# Design review: an antibody Fv against a Myb-like domain-containing protein

The target was a Myb-like domain-containing protein from Candidatus Woesearchaeota.

Target sequence: MKQRQELIRPWTSEEEDLLRKTYPTTSDEEIRRIFGRSIESIKGKVYRLRIRRDWRVIKEKLSRKTKERWARIKEGQKNTS

Starting Fv, numbered sequentially along each chain: VH: EVQLVESGGGLVQPGGSLRLSCAASEFTVSDNYMSWVRQAPGKGLEWVSVIEVEGKTSYADSVKGRFTISRDSSKNTLYLQMNSLRAEDTAVYYCARLQIVLIHRYWGQGTLVTVSS VL: DIQMTQPPSPLFASVGDRVTITCRASQSVGYFQAWYQQKPGKAPKLLIYKFSGDTSGVPSRFSGSGSETEFTLTISSLQPDDFATYYCQQTYTDVWTFGQGTKVEIK

Predicted structure:
Amino acid sequence: MKQRQELIRPWTSEEEDLLRKTYPTTSDEEIRRIFGRSIESIKGKVYRLRIRRDWRVIKEKLSRKTKERWARIKEGQKNTS
Amino acid sequence: EVQLVESGGGLVQPGGSLRLSCAASEFTVSDNYMSWVRQAPGKGLEWVSVIEVEGKTSYADSVKGRFTISRDSSKNTLYLQMNSLRAEDTAVYYCARLQIVLIHRYWGQGTLVTVSS
Amino acid sequence: DIQMTQPPSPLFASVGDRVTITCRASQSVGYFQAWYQQKPGKAPKLLIYKFSGDTSGVPSRFSGSGSETEFTLTISSLQPDDFATYYCQQTYTDVWTFGQGTKVEIK
Repeated sequence: MKQRQELIRPWTSEEEDLLRKTYPTTSDEEIRRIFGRSIESIKGKVYRLRIRRDWRVIKEKLSRKTKERWARIKEGQKNTS
Repeated sequence: EVQLVESGGGLVQPGGSLRLSCAASEFTVSDNYMSWVRQAPGKGLEWVSVIEVEGKTSYADSVKGRFTISRDSSKNTLYLQMNSLRAEDTAVYYCARLQIVLIHRYWGQGTLVTVSS
Repeated sequence: DIQMTQPPSPLFASVGDRVTITCRASQSVGYFQAWYQQKPGKAPKLLIYKFSGDTSGVPSRFSGSGSETEFTLTISSLQPDDFATYYCQQTYTDVWTFGQGTKVEIK
């Protein structure tokens, strides 16, 4: 039961609930630290749960820098995993 | 049931080296953030190092350049290589498995390192 | 580094008292604060964090409150098993820090 799931570290319902609350408004860098998981694992899970970004809030949090800074942060999270 | 078992502590002279091991069971080390925390006798907790799932490592300033955190997926084991040891490194060393918001949810029993002439 | 400041040890209390321990962070630590309990000769045990709602053997008399820089651990009615040292930790930055600890001792 838990032994096989803990070896793989499956997502728990508590984690899924928190992901729904936090993912829409939390940067990729911060979200991976909230869950202690790779960004790839998180993005795969949000895709399966159909959780979407609130891009207005994300852009505000990442400063008033241009789209290229936002794209760099997005690319940087992929490259740091 | 015990998930984390530290070993490799002992008496070592200043300037010496020691490698601590943390054998994990019931979970995969490389799928988790893993941390070392130490406690000098009669003192408080001091974070030492973390290794992230993606392999990034971070260290307390007091050990940076002397200690190296690493892991071996084939042995499911976390390591702390400690070089250039000083008397102030004397402590019980705990390994920990981290979970949501980087909480230290599971701890080993600790292994004592004594640095003394 | 972010300093986490707790009340100095000891904090004297009697069984049945409401005990509060406040931890102040030198800057905001967001969600990344937790409380640990430690008894002599034992490893620390996780007590309270932002999303504590899943019971892991933590009695209901323990609760946490707080915001970005100020966090409070509350023991609603102190029991004999609660005489221990309590540590506050931040994991917000790349360098993590514990408070110095607050030992709750019998009055």

All structures and binding effects described here were inferred by computation, not observed.

## Step 1. Heavy 52 and light 49

Changing heavy glutamate 52 to threonine and light tyrosine 49 to tryptophan was predicted to destabilize the complex. Glu52 had formed a salt bridge with target Arg32, while framework Tyr49 had no steady contact. The variant could not be placed reliably, so the lost charge was only a plausible cause.

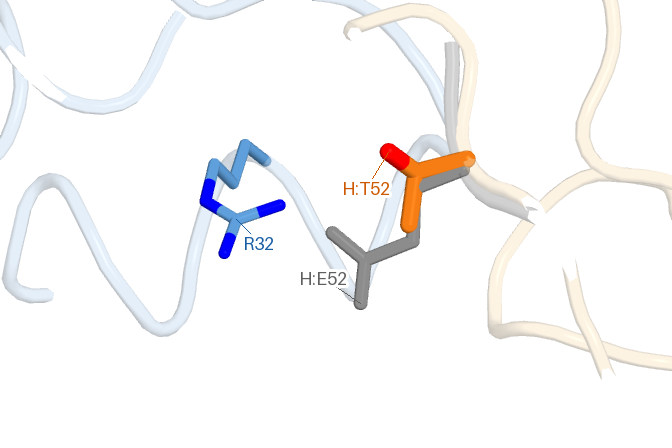
Heavy glutamate 52 to threonine is overlaid on the reference pose near target Arg32, with the old side chain gray, the new orange and the target blue. The close-ups each come from a single predicted structure, whose polar contacts are dashed; a bond that most other predictions lack is treated as absent in the text.

## Step 2. Heavy 54 and 56

Heavy glutamate 54 to phenylalanine, with heavy lysine 56 to glutamate, came out behind in the prediction. Glu54 had paired with target Arg32, rested against Ser38 and hydrogen-bonded to the Ile39 backbone, despite nearby Glu40. Lys56 had faced the like charge of Arg32. No dependable pose emerged, but an acid at 56 apparently could not substitute for Glu54.

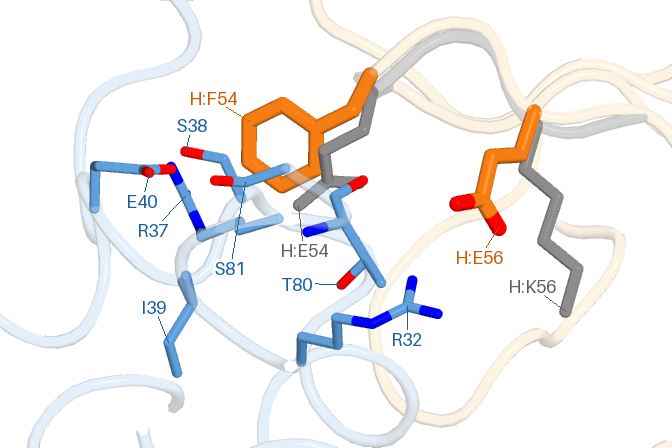
Heavy glutamate 54 to phenylalanine and lysine 56 to glutamate are overlaid on the reference pose near target Arg32, Ser38, Ile39 and Glu40.

## Step 3. Heavy 54 and light 51

The modelled interface deteriorated with heavy glutamate 54 to serine and light phenylalanine 51 to methionine. Serine lacked the charge to pair with target Arg32, and methionine replaced a ring that had lain against target Leu18. Either loss could have mattered, and the new contacts were uncertain.

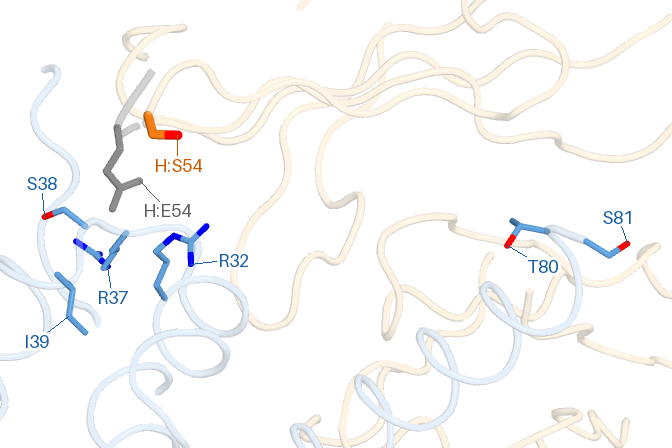
Heavy glutamate 54 to serine is shown with target Arg32, Ser38 and Ile39.

## Step 4. Heavy 26 and light 32

Heavy glutamate 26 to phenylalanine, with light phenylalanine 32 to tyrosine, was expected to reduce affinity. Glu26 had grazed target Glu6 and Leu7, whereas Phe32 had nestled against target Arg33 and Ile34. An added hydroxyl may have fitted poorly there, but the pose was unreliable and neither replacement was tested alone.

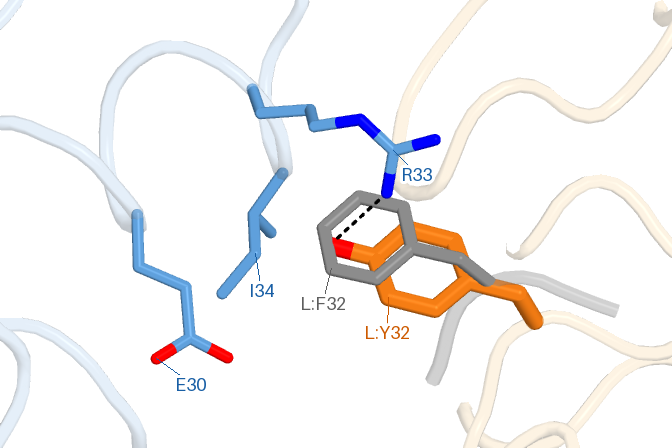
Light phenylalanine 32 to tyrosine is shown with target Glu30, Arg33 and Ile34.

## Step 5. Light 92

Light tyrosine 92 to aspartate left predicted affinity about unchanged. This CDR-L3 position lost its backbone hydrogen bond to target Arg33. Packing also lapsed between heavy Glu54 and target Ser38, and between light Phe32 and target Arg33. The contacts did not explain why these losses were tolerated, and the starting design remained the reference.

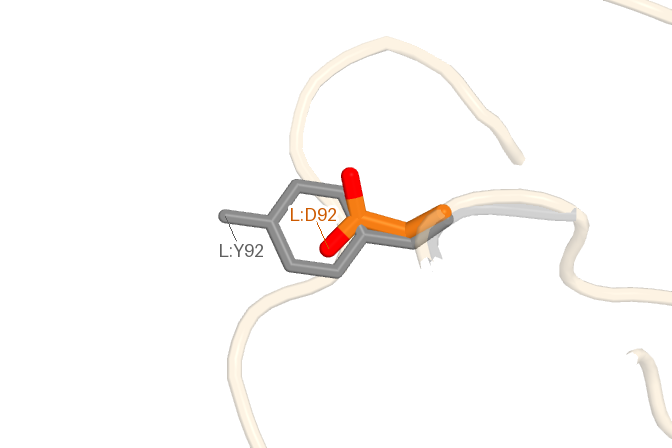
Light tyrosine 92 to aspartate is shown with the old binder overlaid on the new pose and no target residue close enough to draw.

## Step 6. Heavy 32 and light 51

Heavy asparagine 32 to leucine, with light phenylalanine 51 to methionine, came out behind in the prediction. Asn32 had only brushed target Arg9, and the variant had no trustworthy pose. Met51 also featured in step 3, suggesting, without proof, that the ring against target Leu18 was useful.

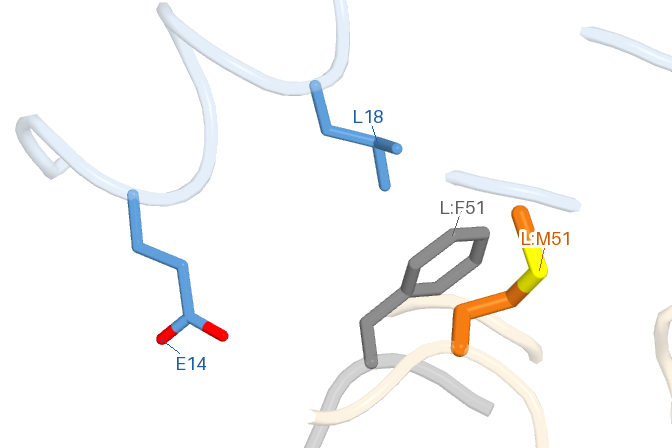
Light phenylalanine 51 to methionine is overlaid on the reference pose near target Glu14 and Leu18.

## Step 7. Heavy 31 and 56

Heavy aspartate 31 to glutamate, with heavy lysine 56 to leucine, came out level in the prediction and was not kept. Position 31 lost a glancing contact with target Ile8. Leu56 removed a like charge beside target Arg32 but hardly reached it, suggesting that this repulsion had cost little.

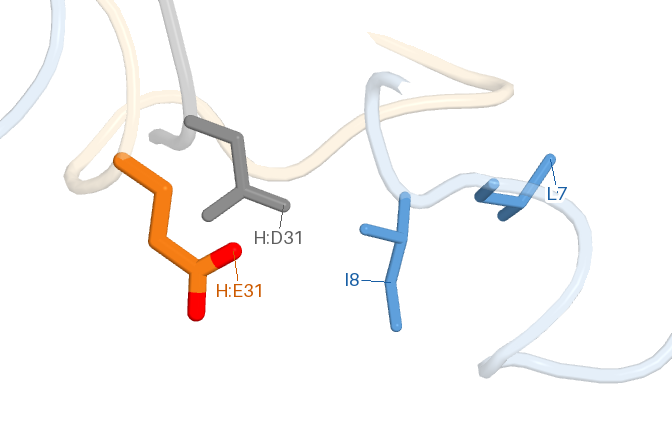
Heavy aspartate 31 to glutamate is shown with target Leu7 and Ile8.

## Step 8. Heavy 101

Heavy valine 101 to tyrosine was predicted to stabilize the complex greatly, and the variant became the reference. This CDR-H3 position kept its packing and backbone-to-backbone hydrogen bond with target Ile34. It now also reached target Leu18, which light Phe51 ceased to lie against. The larger ring probably spanned a hydrophobic patch that valine had only partly covered.

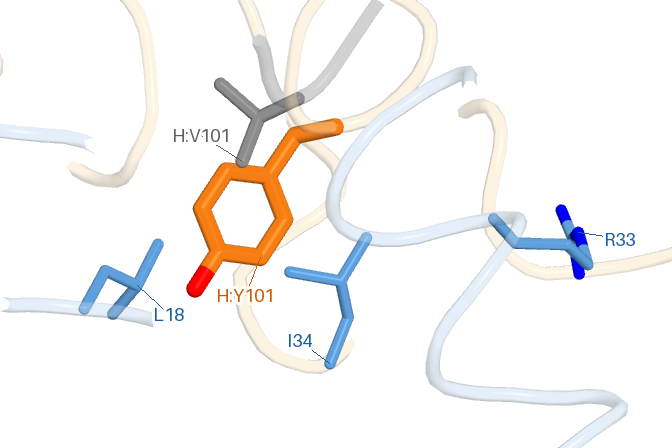
Heavy valine 101 to tyrosine is shown with target Leu18, Arg33 and Ile34.

## Step 9. Heavy 31 and light 96

The modelled interface improved with heavy aspartate 31 to glutamine and light tryptophan 96 to methionine, and both were carried forward. Trp96 had skimmed target Arg33, while Asp31 and both new residues had no steady contact. However, heavy Glu52 and light Asp94 gained salt bridges with Arg33. Removing the bulky indole may have let the arginine reach these acids, although neither replacement was isolated.

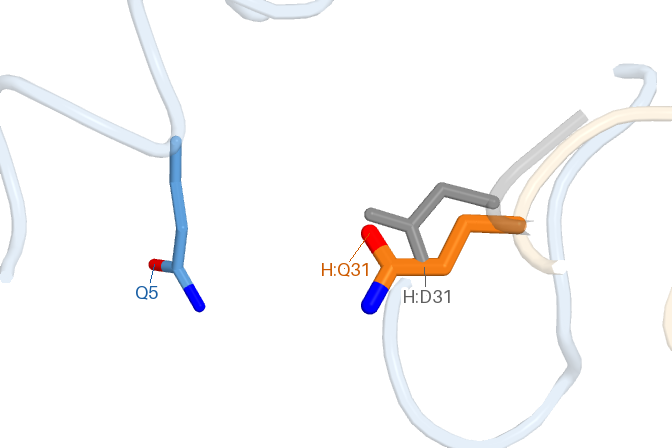
Heavy aspartate 31 to glutamine is shown with target Gln5.

## Step 10. Light 91

Light threonine 91 to serine was expected to reduce affinity. The backbone hydrogen bond to target Arg33 survived, so the contacts offered no explanation. Threonine's branched side chain may have helped hold CDR-L3 in shape.

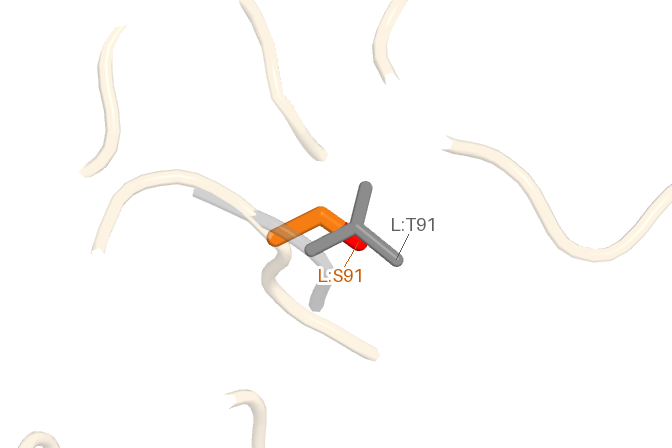
Light threonine 91 to serine is shown with no target residue close enough to draw.

## Step 11. Light 93

Light threonine 93 to serine made little predicted difference and was not kept. Ser93 formed a backbone hydrogen bond to target Arg33, which Thr93 had only grazed in this reference. Such a bond requires no particular side chain, and the methyl group seemed dispensable.

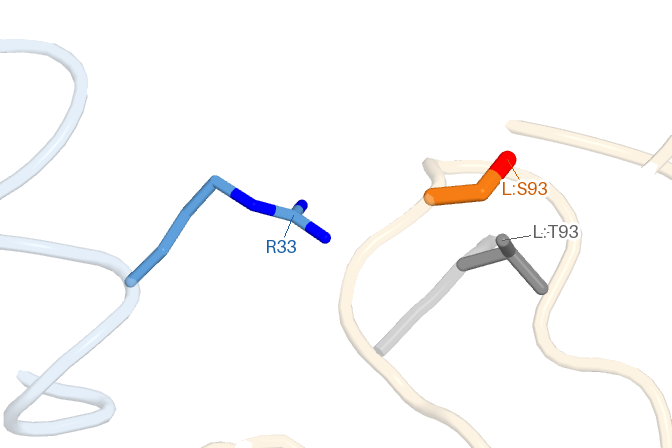
Light threonine 93 to serine is shown with target Arg33.

## Step 12. Heavy 54

Heavy glutamate 54 to leucine was predicted to destabilize the complex severely. Leucine still rested against target Ser38 but lost the Arg32 salt bridge and the hydrogen bond to the Ile39 backbone. In line with steps 2 and 3, this suggested that the site needed a carboxylate and that packing alone was insufficient.

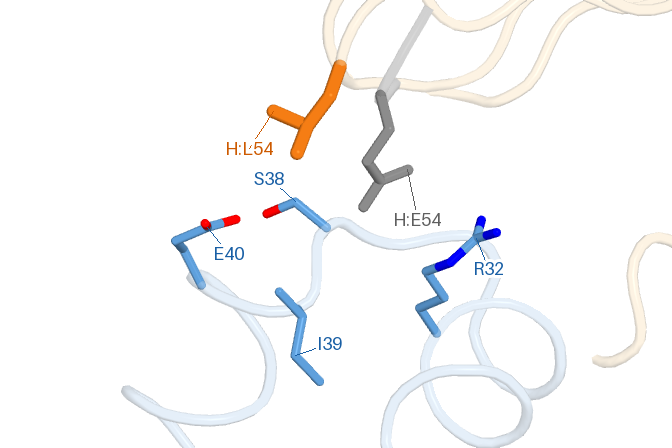
Heavy glutamate 54 to leucine is shown with target Arg32, Ser38, Ile39 and Glu40.

## Step 13. Heavy 102 and light 91

Heavy leucine 102 to tryptophan, with light threonine 91 to tyrosine, came out far behind in the prediction. Both original residues had engaged target Arg33, Leu102 by packing and Thr91 through its backbone. The large rings may have crowded out the arginine, but no credible pose was available to confirm this.

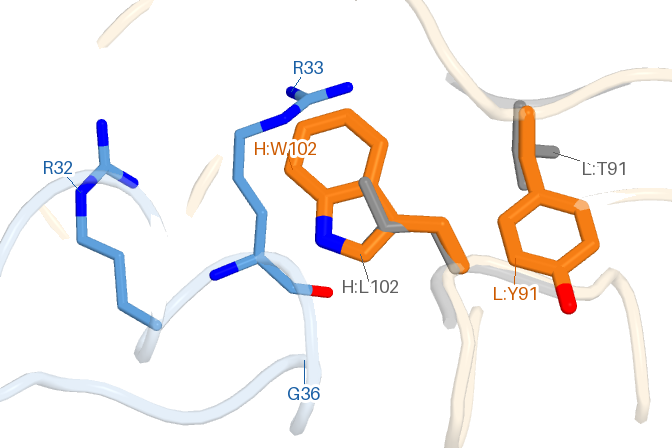
Heavy leucine 102 to tryptophan and light threonine 91 to tyrosine are overlaid on the reference pose near target Arg32, Arg33 and Gly36.

## Step 14. Heavy 32 and 99

Heavy asparagine 32 to tyrosine, with heavy glutamine 99 to glycine, was expected to enhance affinity, and both entered the reference. Asn32 had lacked steady contact, but Tyr32 took over from Gln99 against target Arg9, while Gly99 just brushed target Phe35. Heavy Gln31 also gained packing and hydrogen bonds with Arg9. Aromatic rings suit arginine's flat guanidinium group, and glycine may have made room for this one, so the pair possibly worked together.

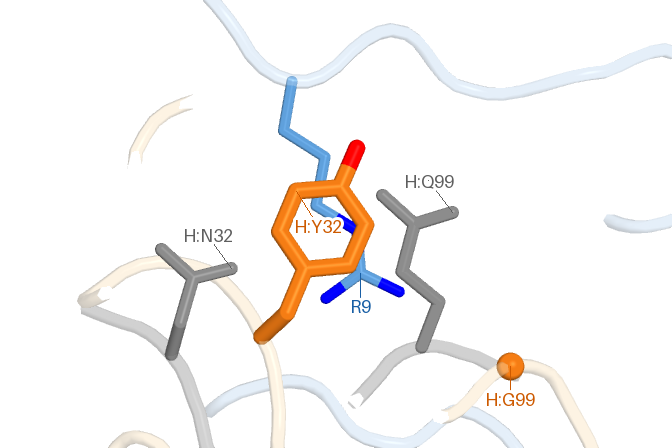
Heavy asparagine 32 to tyrosine and glutamine 99 to glycine are shown with target Arg9.

## Step 15. Light 91 and 92

Light threonine 91 to serine, with light tyrosine 92 to lysine, came out level in the prediction and was not kept. Both backbones still bonded to target Arg33. Lys92 added a salt bridge with target Glu30, while heavy Thr28 lost its hydrogen bond to the target Leu7 backbone. Given step 10, lysine may have offset a cost from serine.

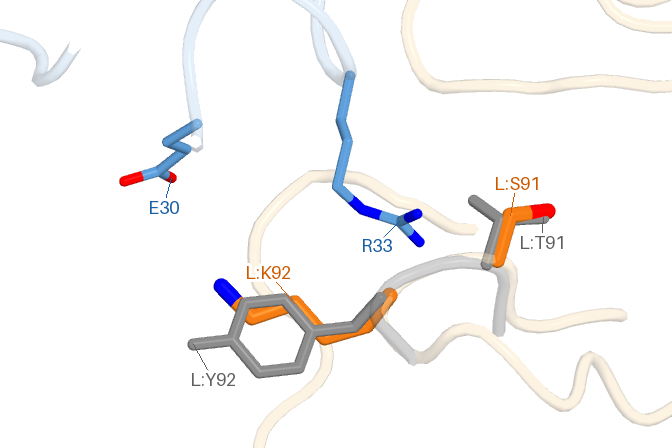
Light threonine 91 to serine and tyrosine 92 to lysine are shown with target Glu30 and Arg33.

## Step 16. Heavy 100 and light 53

The modelled interface held steady with heavy isoleucine 100 to leucine and light glycine 53 to serine, so the reference stood. Like isoleucine, Leu100 lay against target Glu14, Glu15, Leu18 and Phe35, while light position 53 still made no lasting contact. Either aliphatic isomer appeared to fit.

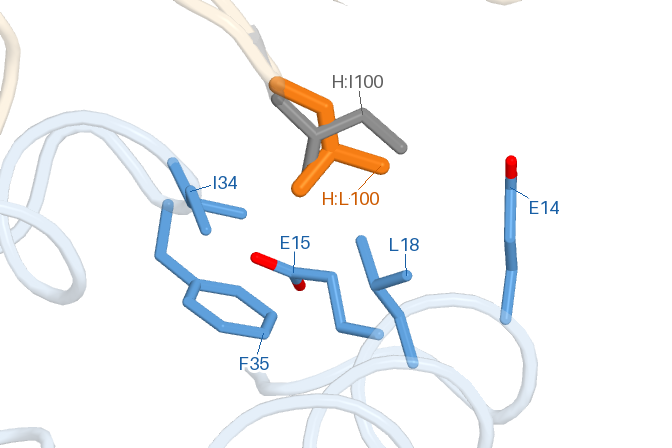
Heavy isoleucine 100 to leucine is shown with target Glu14, Glu15, Leu18 and Phe35.

## The final design

The best design came from step 14 and finished far ahead of the start in the prediction, with a confidently modelled interface. It carried heavy aspartate 31 to glutamine, asparagine 32 to tyrosine, glutamine 99 to glycine and valine 101 to tyrosine, plus light tryptophan 96 to methionine.

Final sequence: VH: EVQLVESGGGLVQPGGSLRLSCAASEFTVSQYYMSWVRQAPGKGLEWVSVIEVEGKTSYADSVKGRFTISRDSSKNTLYLQMNSLRAEDTAVYYCARLGIYLIHRYWGQGTLVTVSS VL: DIQMTQPPSPLFASVGDRVTITCRASQSVGYFQAWYQQKPGKAPKLLIYKFSGDTSGVPSRFSGSGSETEFTLTISSLQPDDFATYYCQQTYTDVMTFGQGTKVEIK

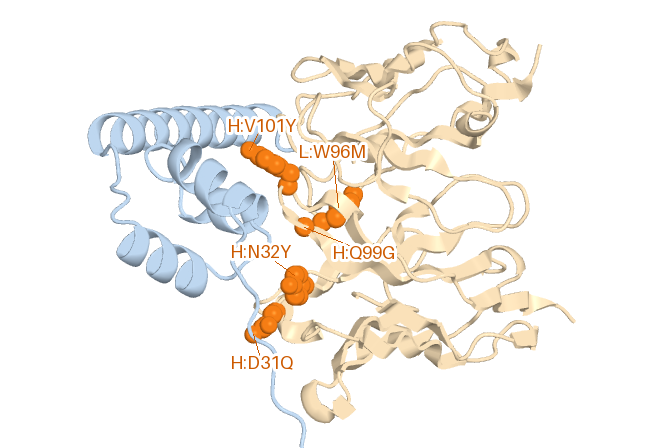
The final complex is shown with the target pale blue, the binder pale orange and the side chains that differ from the start as orange spheres.

## What the target wants from a binder

The predictions favored acids around target Arg32 and Arg33. Heavy Glu54 paired with Arg32, light Asp94 with Arg33, and heavy Glu52 with both. Heavy Tyr33 also hydrogen-bonded to Arg32, while heavy Leu102, light Phe32 and the backbone of light 91 to 93 held Arg33.

Over target Leu18, Ile34 and Phe35, the models favored an aliphatic residue at heavy 100 and tyrosine at heavy 101, the clearest single gain. Nearby, light Tyr49 and Lys50 gave target Glu14 polar partners. Around target Arg9, the favored combination was heavy Gln31, Tyr32 and Gly99.

The predictions argued most clearly against removing the acid at heavy 54, and also against serine alone at light 91. Large rings placed together at heavy 102 and light 91 were strongly disfavored. Replacing heavy Glu52, light Phe32 or light Phe51 looked risky too, though that evidence came only from paired replacements.